# Mutating a nanobody against a Sulfurimonas protein

The target is an N-terminal domain-containing protein from Sulfurimonas sp., possibly just one domain of it.

Target sequence: MQTQNNNTTEQRHYRKTVIELYTEAVDKVTSSRLSAQQVSASGNNFTGLNNNILANAQKELGYKSNVWFTEKQMQEQNLVQIDEDNYGVILFSTYLKDIEGTNRKEKALRFYKVFNKDALETIPL

Starting nanobody: EVQLQASGGGFVQPGGSLRLSCAASGYIFSIFAMGWFRQAPGKEREFVSAIGAGRAGITYYADSVKGRFTISRDNSKNTVYLQMNSLRAEDTATYYCAPIFDPFLAGREEEYLYWGQGTQVTVSS

Structure prediction before any mutation:
């Protein structure tokens, strides 16, 4: 059972910034060079860094499926992780963030989690 | 405020060399991939080269410049460089630098975040 404090829901490995997670992901996928096509639960192709993150994870974790679900998509389809300790794979997206003290915006980085179809099961009746 | 200042252009004879610099400010330079594009009058802007973030520092080159151009970066100076050797008349263009979050999409012009004025390179007898 993980121990958590009031500032976060998880404190396992010291809090990492989105920048640290991104840098680690880029270094890892650059070294592996895996690029097999990965697909979202909605049928869209992943591209760029996110595709390569998932190609690497598929091989490392031994998944046969190339289909990945967000937590929202899992809920919509009554799916849960087979292994409750599976925390998923971290992916990245950009969003527009206001520059404080100006009317300008800048792109910033956020992360989100996805889960391989092979790691999921339908909720029992 | 994000600022990108490309410099180092000029007039040079065929076979000559130039080194372009792109100094960046107003954002965290070390986490962005950086790319060079060029545009000759009456032509579409085309990809030249890009260099990724992180220690791996993956590099990309358009086929037309491979072996002649070398991209590099100095994070302590927030600057990316393009060393251009064996210059040809067809290298004549305005050269632009820009940042991108996803180094694996470095060839996609629409994925770049900001654009500066650029620097003129003219290769002529």
């Amino acid at each position: 059972m993980q121990t958590q404090n009031n500032n976060t829901t998880e404190q396992r490995h010291y809090r990492k910034t989105v920048i640290e997670l991104y840098t680690e992901a880029v270094d890892k996928v650059t070294s592996s060079r895996l690029s097999a096509q990965q697909v979202s639960a909605s049928g869209n192709n992943f591209t760029g860094l996110n595709n390569n993150i998932l190609a690497n994870a598929q091989k490392e974790l031994g998944y046969k499926s190339n289909v990945w679900f967000t937590e929202k998509q899992m809920q919509e389809q009554n799916l849960v992780q087979i292994d409750e300790d599976n925390y998923g794979v971290i992916l990245f997206s950009t969003y527009l963030k206001d520059i404080e003290g100006t009317n300008r915006k800048e792109k910033a980085l956020r992360f989100y989690k996805v889960f391989n179809k092979d790691a999921l099961e339908t909720i029992p009746l | 405020e994000v600022q990108l200042q490309a410099s180092g252009g000029g007039f040079v004879q065929p076979g000559g060399s130039l080194r372009l610099s792109c100094a960046a400010s107003g954002y965290i330079f070390s986490i962005f991939a950086m790319g060079w594009f060029r545009q000759a009058p009456g032509k579409e802007r085309e990809f030249v080269s890009a260099i990724g973030a992180g220690r791996a520092g993956i590099t990309y080159y358009a086929d037309s410049v491979k072996g002649r151009f070398t991209i590099s970066r100095d994070n302590s100076k927030n600057t990316v460089y393009l060393q251009m050797n064996s210059l040809r008349a067809e290298d004549t263009a305005t050269y632009y630098c820009a940042p991108i979050f996803d180094p694996f999409l470095a060839g996609r012009e629409e994925e770049y975040l900001y654009w500066g004025q650029g620097t003129q390179v003219t290769v002529s007898s």

The target site combines a helix bearing Ile19, Tyr22, Val29 and Thr30, a patch around Gly48 and Leu49, and strands bearing Thr94, Lys107 and Leu109. Of the nanobody's three binding loops, CDR1 and CDR2 touch the helix, while CDR3 reaches all three regions. Numbering is sequential along each chain, not by an antibody scheme.

All structures and binding outcomes here are computed rather than measured. Each candidate is made from and compared with the parent sequence, the best design so far.

## F104Y

Binder Phe104, in CDR3, rests against target Val29, Gly48 and Leu49. What happens if its ring gains a hydroxyl?

Result: The mutation is predicted to destabilize the complex and is dropped. No reliable pose emerges, but burying a polar group in this nonpolar patch may be costly.

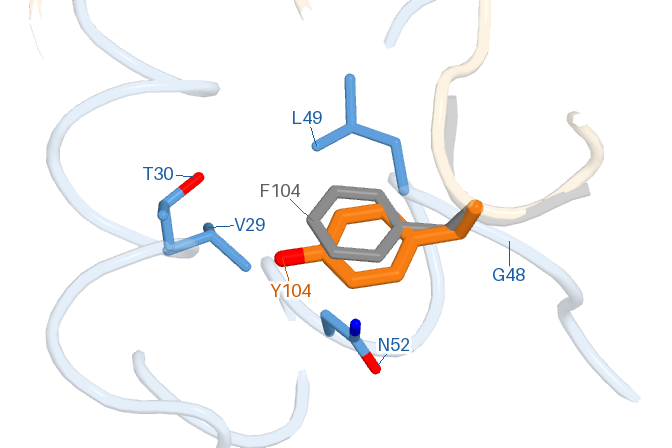
F104Y, with the old side chain gray, the new one orange, and target Val29, Thr30, Gly48, Leu49 and Asn52 blue. In every panel, a dashed line is a polar contact in that particular model; the text follows the consensus of the predictions, so the two can differ.

## A106V

Binder Ala106, in CDR3, makes no consistent target contact. Does a bulkier valine matter here?

Result: Valine is predicted to stabilize the complex and joins the parent sequence. It makes no lasting contact either. Binder Phe104 gains target Asn52, while binder Glu1 loses its salt bridge to target Arg104 and binder Ile58 eases off target Thr30. These changes offer no clear explanation, though valine may influence the loop's shape.

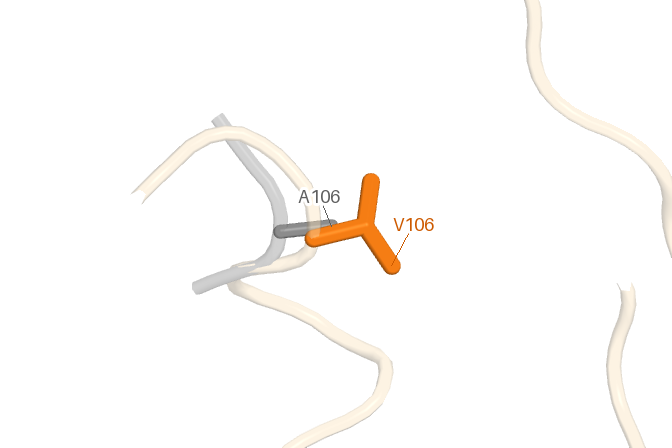
A106V, with no target residue near enough to draw.

## F101L

In CDR3, binder Phe101 lies against target Tyr22, Phe92, Thr94 and Leu109, and its backbone hydrogen-bonds to that tyrosine. Can leucine stand in?

Result: Leucine is predicted to destabilize the complex greatly, so Phe101 stays. The candidate cannot be placed with confidence. A smaller, branched side chain probably cannot match a flat ring's fit among aromatic neighbours.

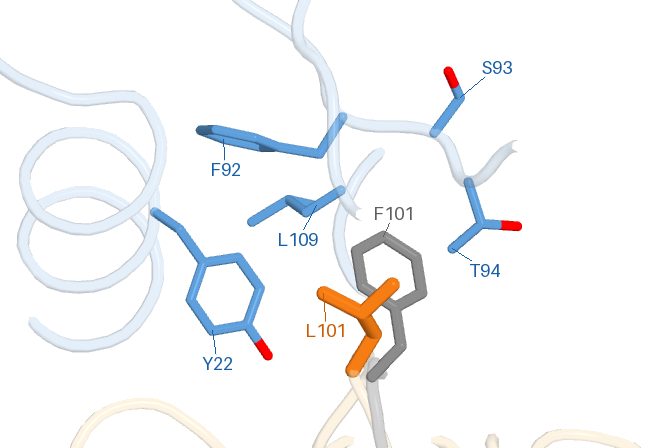
F101L among target Tyr22, Phe92, Ser93, Thr94 and Leu109.

## R55N

Binder Arg55, in CDR2, only grazes target Asp27. What does a shorter, neutral asparagine do?

Result: Predicted stability is about unchanged, and the parent sequence stands. Asn55 has no regular partner, suggesting that the arginine's glancing contact contributes little.

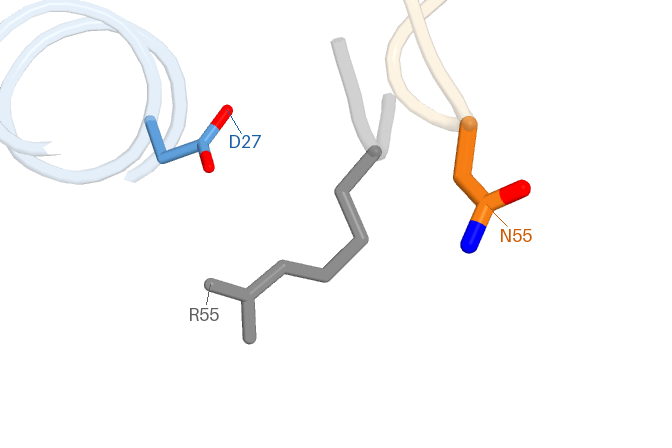
R55N near target Asp27.

## A53R + I100A

Binder Ala53, in CDR2, has no persistent contact, and Ile100, in CDR3, just brushes target Tyr22. What follows from enlarging the first and trimming the second?

Result: Together they are predicted to stabilize the complex, and both carry forward. Arg53 meets target Thr23 and Val26 and forms a salt bridge with target Asp27, while Ala100 still brushes the tyrosine. The pose shifts, and binder Ile31 gains target Thr23. Charge pairing is a plausible reason, but this candidate does not separate the two mutations.

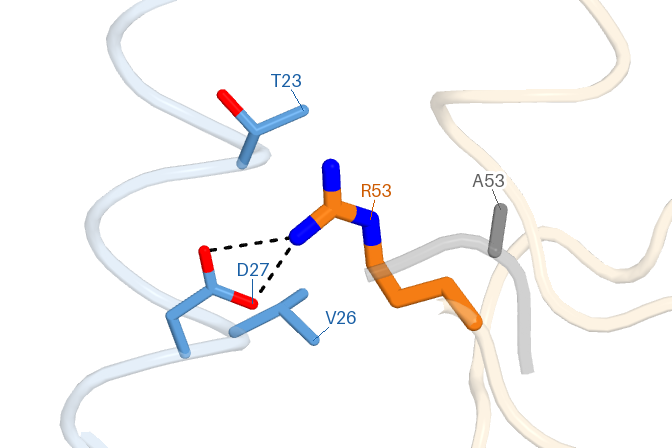
A53R beside target Thr23, Val26 and Asp27.

## D102E + L113N

In CDR3, binder Asp102 sits against target Gly48 and Leu49, hydrogen-bonding to the latter's backbone, and binder Leu113 leans on target Lys107. How do a longer acid and a polar amide fare?

Result: The pair is predicted to destabilize the complex severely and is discarded, with no dependable pose. Glutamate may overshoot the backbone bond, or asparagine may suit lysine's hydrocarbon stem poorly.

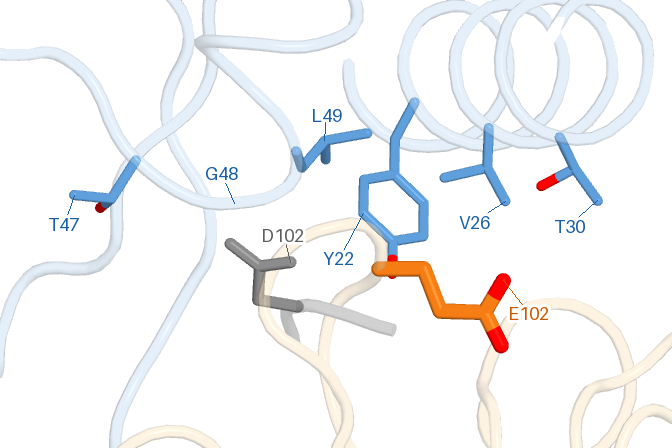
D102E laid onto the parent's pose, near target Thr47, Gly48 and Leu49.

## Y27P

Binder Tyr27, in CDR1, has no steady hold on the target. What if proline replaces it?

Result: Proline is predicted to stabilize the complex and enters the parent sequence. It gains no contact to explain this, although it could restrict the loop's flexibility.

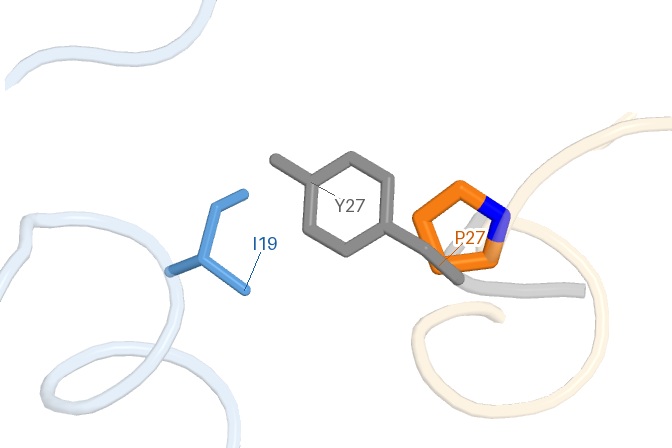
Y27P with target Ile19.

## P27A + I31P + A100I

In CDR1, binder Pro27 lacks a regular partner, while Ile31 touches target Ile19, Tyr22 and Thr23. Binder Ala100 grazes target Tyr22. What comes of moving the proline to position 31 and restoring Ile100?

Result: This combination is predicted to stabilize the complex and becomes the parent sequence. Pro31 keeps only target Ile19, and contacts at binder positions 27 and 100 are unchanged. Binder Tyr114 gains a hydrogen bond to the backbone of target Lys107, while binder Arg53 loses target Val26. Loop shape may be responsible, but no single mutation can be credited.

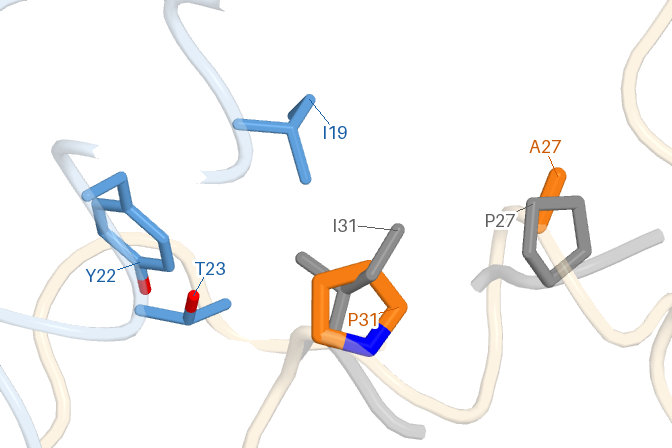
I31P and P27A with target Ile19, Tyr22 and Thr23.

## F101M + D102S + F104L

Binder Phe101 spans target Tyr22 and the strands, Asp102 bonds to target Leu49, and Phe104 covers target Val29, Gly48, Leu49 and Asn52. Can methionine, serine and leucine do these jobs?

Result: The candidate is predicted to destabilize the complex greatly and is set aside. Its pose is uncertain. Losing two rings and a carboxylate probably weakens both packing and hydrogen bonding, in unknown shares.

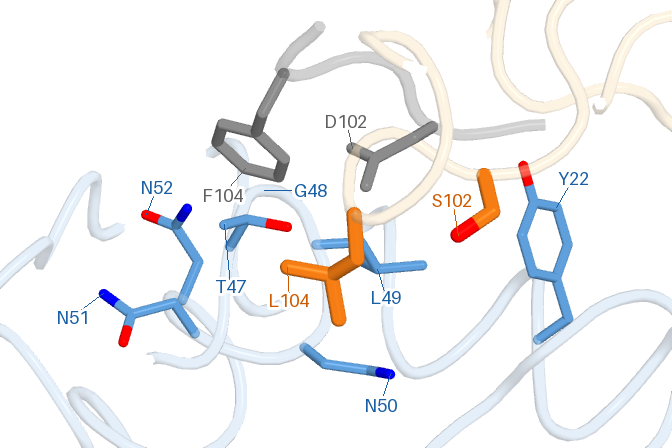
F104L and D102S laid onto the parent's pose, near target Tyr22, Gly48, Leu49 and Asn52.

## F101L + Y114L

Binder Phe101 contacts target Tyr22, Phe92, Ser93, Thr94 and Leu109, while Tyr114, also in CDR3, bonds to the backbone of target Lys107. What if both become leucine?

Result: The two leucines are predicted to destabilize the complex sharply, and neither is kept. Leu101 retains the backbone bond to target Tyr22 but loses its packing, Leu114 has no lasting contact, and binder Phe32 leaves target Leu109. Given its earlier effect alone, F101L may explain much of this.

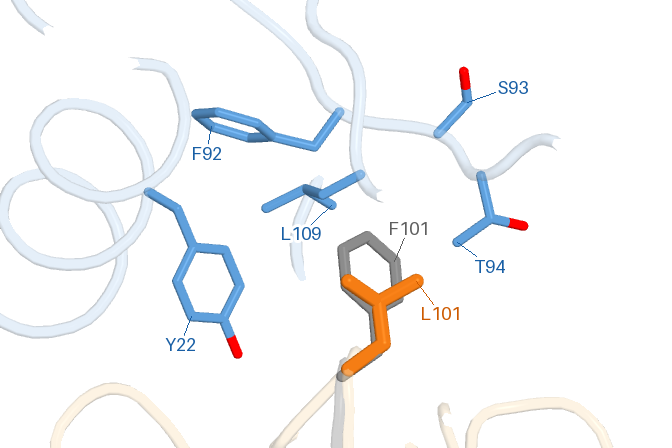
F101L with target Tyr22, Phe92, Ser93, Thr94 and Leu109.

## P31M + F101V + L113D

Binder Pro31 touches target Ile19, Phe101 sits between the target's helix and strands, and Leu113 lies on target Lys107 and Leu109. How does the site receive methionine, valine and aspartate?

Result: The trio is predicted to destabilize the complex greatly and is dropped, without a trustworthy pose. Valine may underfill the ring's space and aspartate puts charge on a nonpolar contact, but the effects cannot be separated.

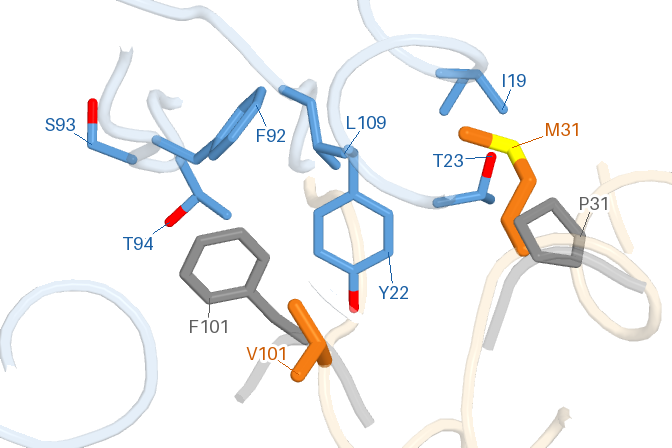
F101V and P31M laid onto the parent's pose, near target Ile19, Tyr22, Phe92 and Leu109.

## R53S

Binder Arg53 rests on target Thr23 and pairs with target Asp27. Will a small, neutral serine serve?

Result: Serine is predicted to destabilize the complex strongly, so arginine remains. Ser53 merely skims target Val26. Binder Phe32 gains target Ile19 and binder Phe104 gains target Thr30, without making up the loss. This lone mutation suggests that arginine's reach and charge matter.

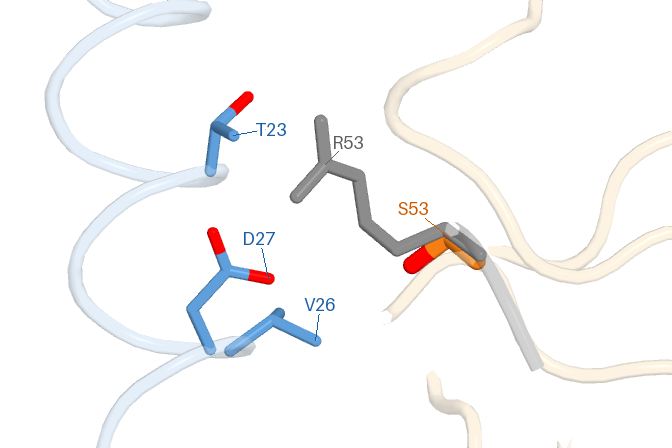
R53S beside target Thr23, Val26 and Asp27.

## I58L

Binder Ile58, in CDR2, lightly touches target Thr30. Does moving its branch point make a difference?

Result: Leucine is predicted to leave the complex about as stable as before and is not adopted. It grazes target Arg33, which binder Phe104 now also contacts. Position 58 seems peripheral.

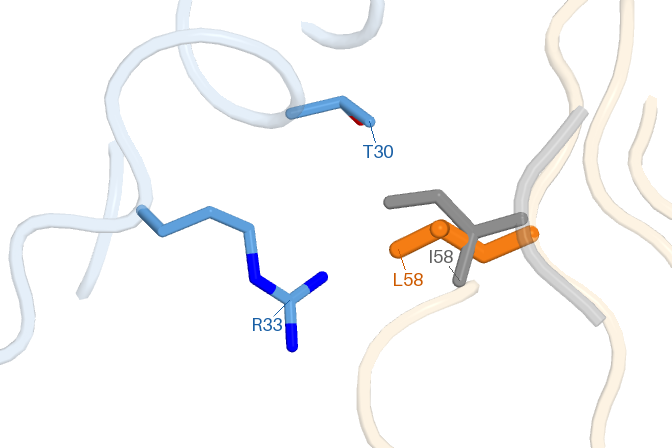
I58L near target Thr30 and Arg33.

## F104W

Binder Phe104 lies across target Val29, Gly48, Leu49 and Asn52. What does tryptophan's larger ring system bring?

Result: The mutation is predicted to destabilize the complex, and Phe104 stays. Trp104 keeps those partners and adds target Thr30, but binder Pro103 loses target Val26. The extra bulk may displace its neighbour. With tyrosine also disfavored, this patch appears to prefer a plain phenyl ring.

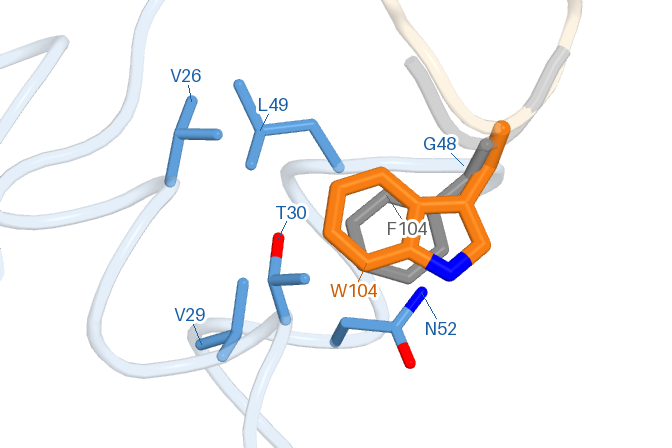
F104W among target Val26, Val29, Thr30, Gly48, Leu49 and Asn52.

## F32M + I100V + L105N

Binder Phe32, in CDR1, contacts target Tyr22 and Leu109. In CDR3, Ile100 brushes target Tyr22 and Leu105 covers target Gly48. What happens when all three change?

Result: This candidate is predicted to destabilize the complex greatly and is discarded. Met32 keeps only the tyrosine, Val100 still brushes it, and Asn105 just grazes target Thr47 and Gly48. Binder Arg53 and Pro103 lose their packing against target Thr23 and Val26, respectively. Thinner nonpolar contact at several points is a likely cause.

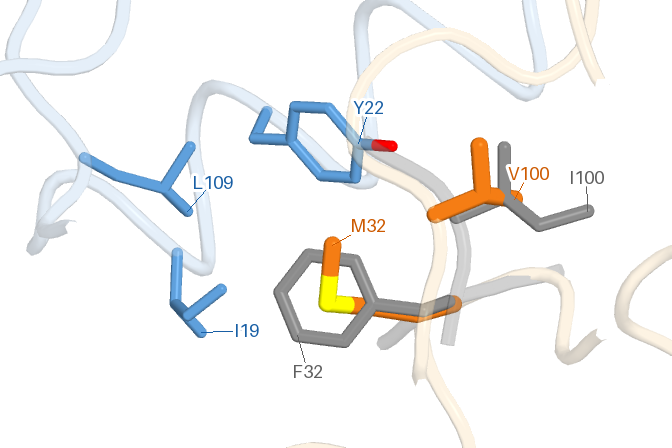
F32M and I100V with target Ile19, Tyr22 and Leu109.

## D102T

Binder Asp102 nestles against target Gly48 and Leu49 and bonds to that leucine's backbone. Can threonine's hydroxyl take over?

Result: Threonine is predicted to destabilize the complex severely, so Asp102 remains. No convincing pose is found. Since candidates carrying glutamate or serine also fare poorly, albeit with other mutations, the site may need both aspartate's length and its carboxylate.

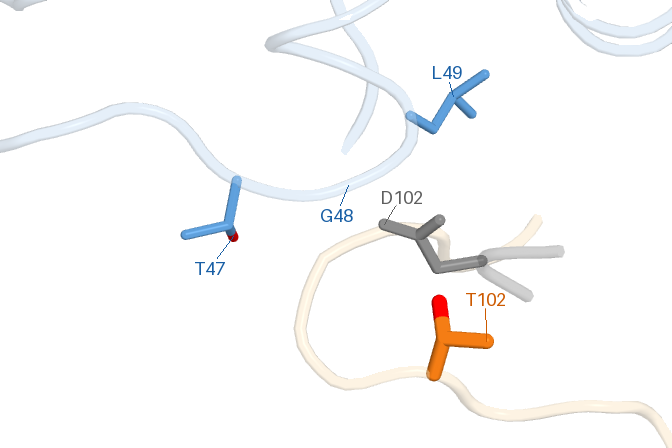
D102T laid onto the parent's pose, near target Thr47, Gly48 and Leu49.

## The resulting design

The best design overall carries Y27A + I31P + A53R + A106V. Relative to the start, this set is predicted to stabilize the complex greatly, and the interface is modelled with confidence.

Final nanobody: EVQLQASGGGFVQPGGSLRLSCAASGAIFSPFAMGWFRQAPGKEREFVSAIGRGRAGITYYADSVKGRFTISRDNSKNTVYLQMNSLRAEDTATYYCAPIFDPFLVGREEEYLYWGQGTQVTVSS

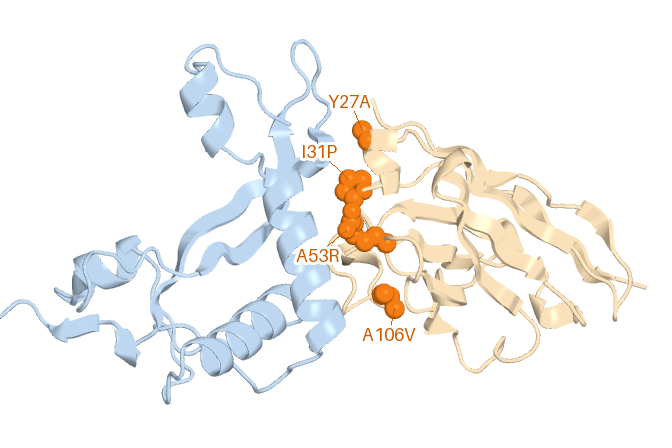
The whole final complex, with the target pale blue, the binder pale orange, and side chains that differ from the start as orange spheres.

## What this target wants from a binder

The predictions favor an interface centred on CDR3: phenylalanine at 101 between target Tyr22 and the strands, aspartate at 102 for the backbone of target Leu49, and phenylalanine at 104 over target Val29, Gly48 and Leu49. In CDR2, they favor a long, positive arginine at 53 that reaches target Asp27.

Nonpolar binder residues Phe32, Leu105 and Leu113 appear to support this core, as does Tyr114's hydrogen bond, though each is changed only alongside other mutations. The backbones of binder Glu110 and Tyr112 also bond to target Lys107. Binder Val106, and Pro31 together with Ala27 and Ile100, are favored, perhaps through loop shape, while binder positions 55 and 58 tolerate the substitutions tried.

The predictions argue against aliphatic residues at binder position 101, replacing Asp102, a larger or more polar ring at 104, and a short, neutral side chain at 53.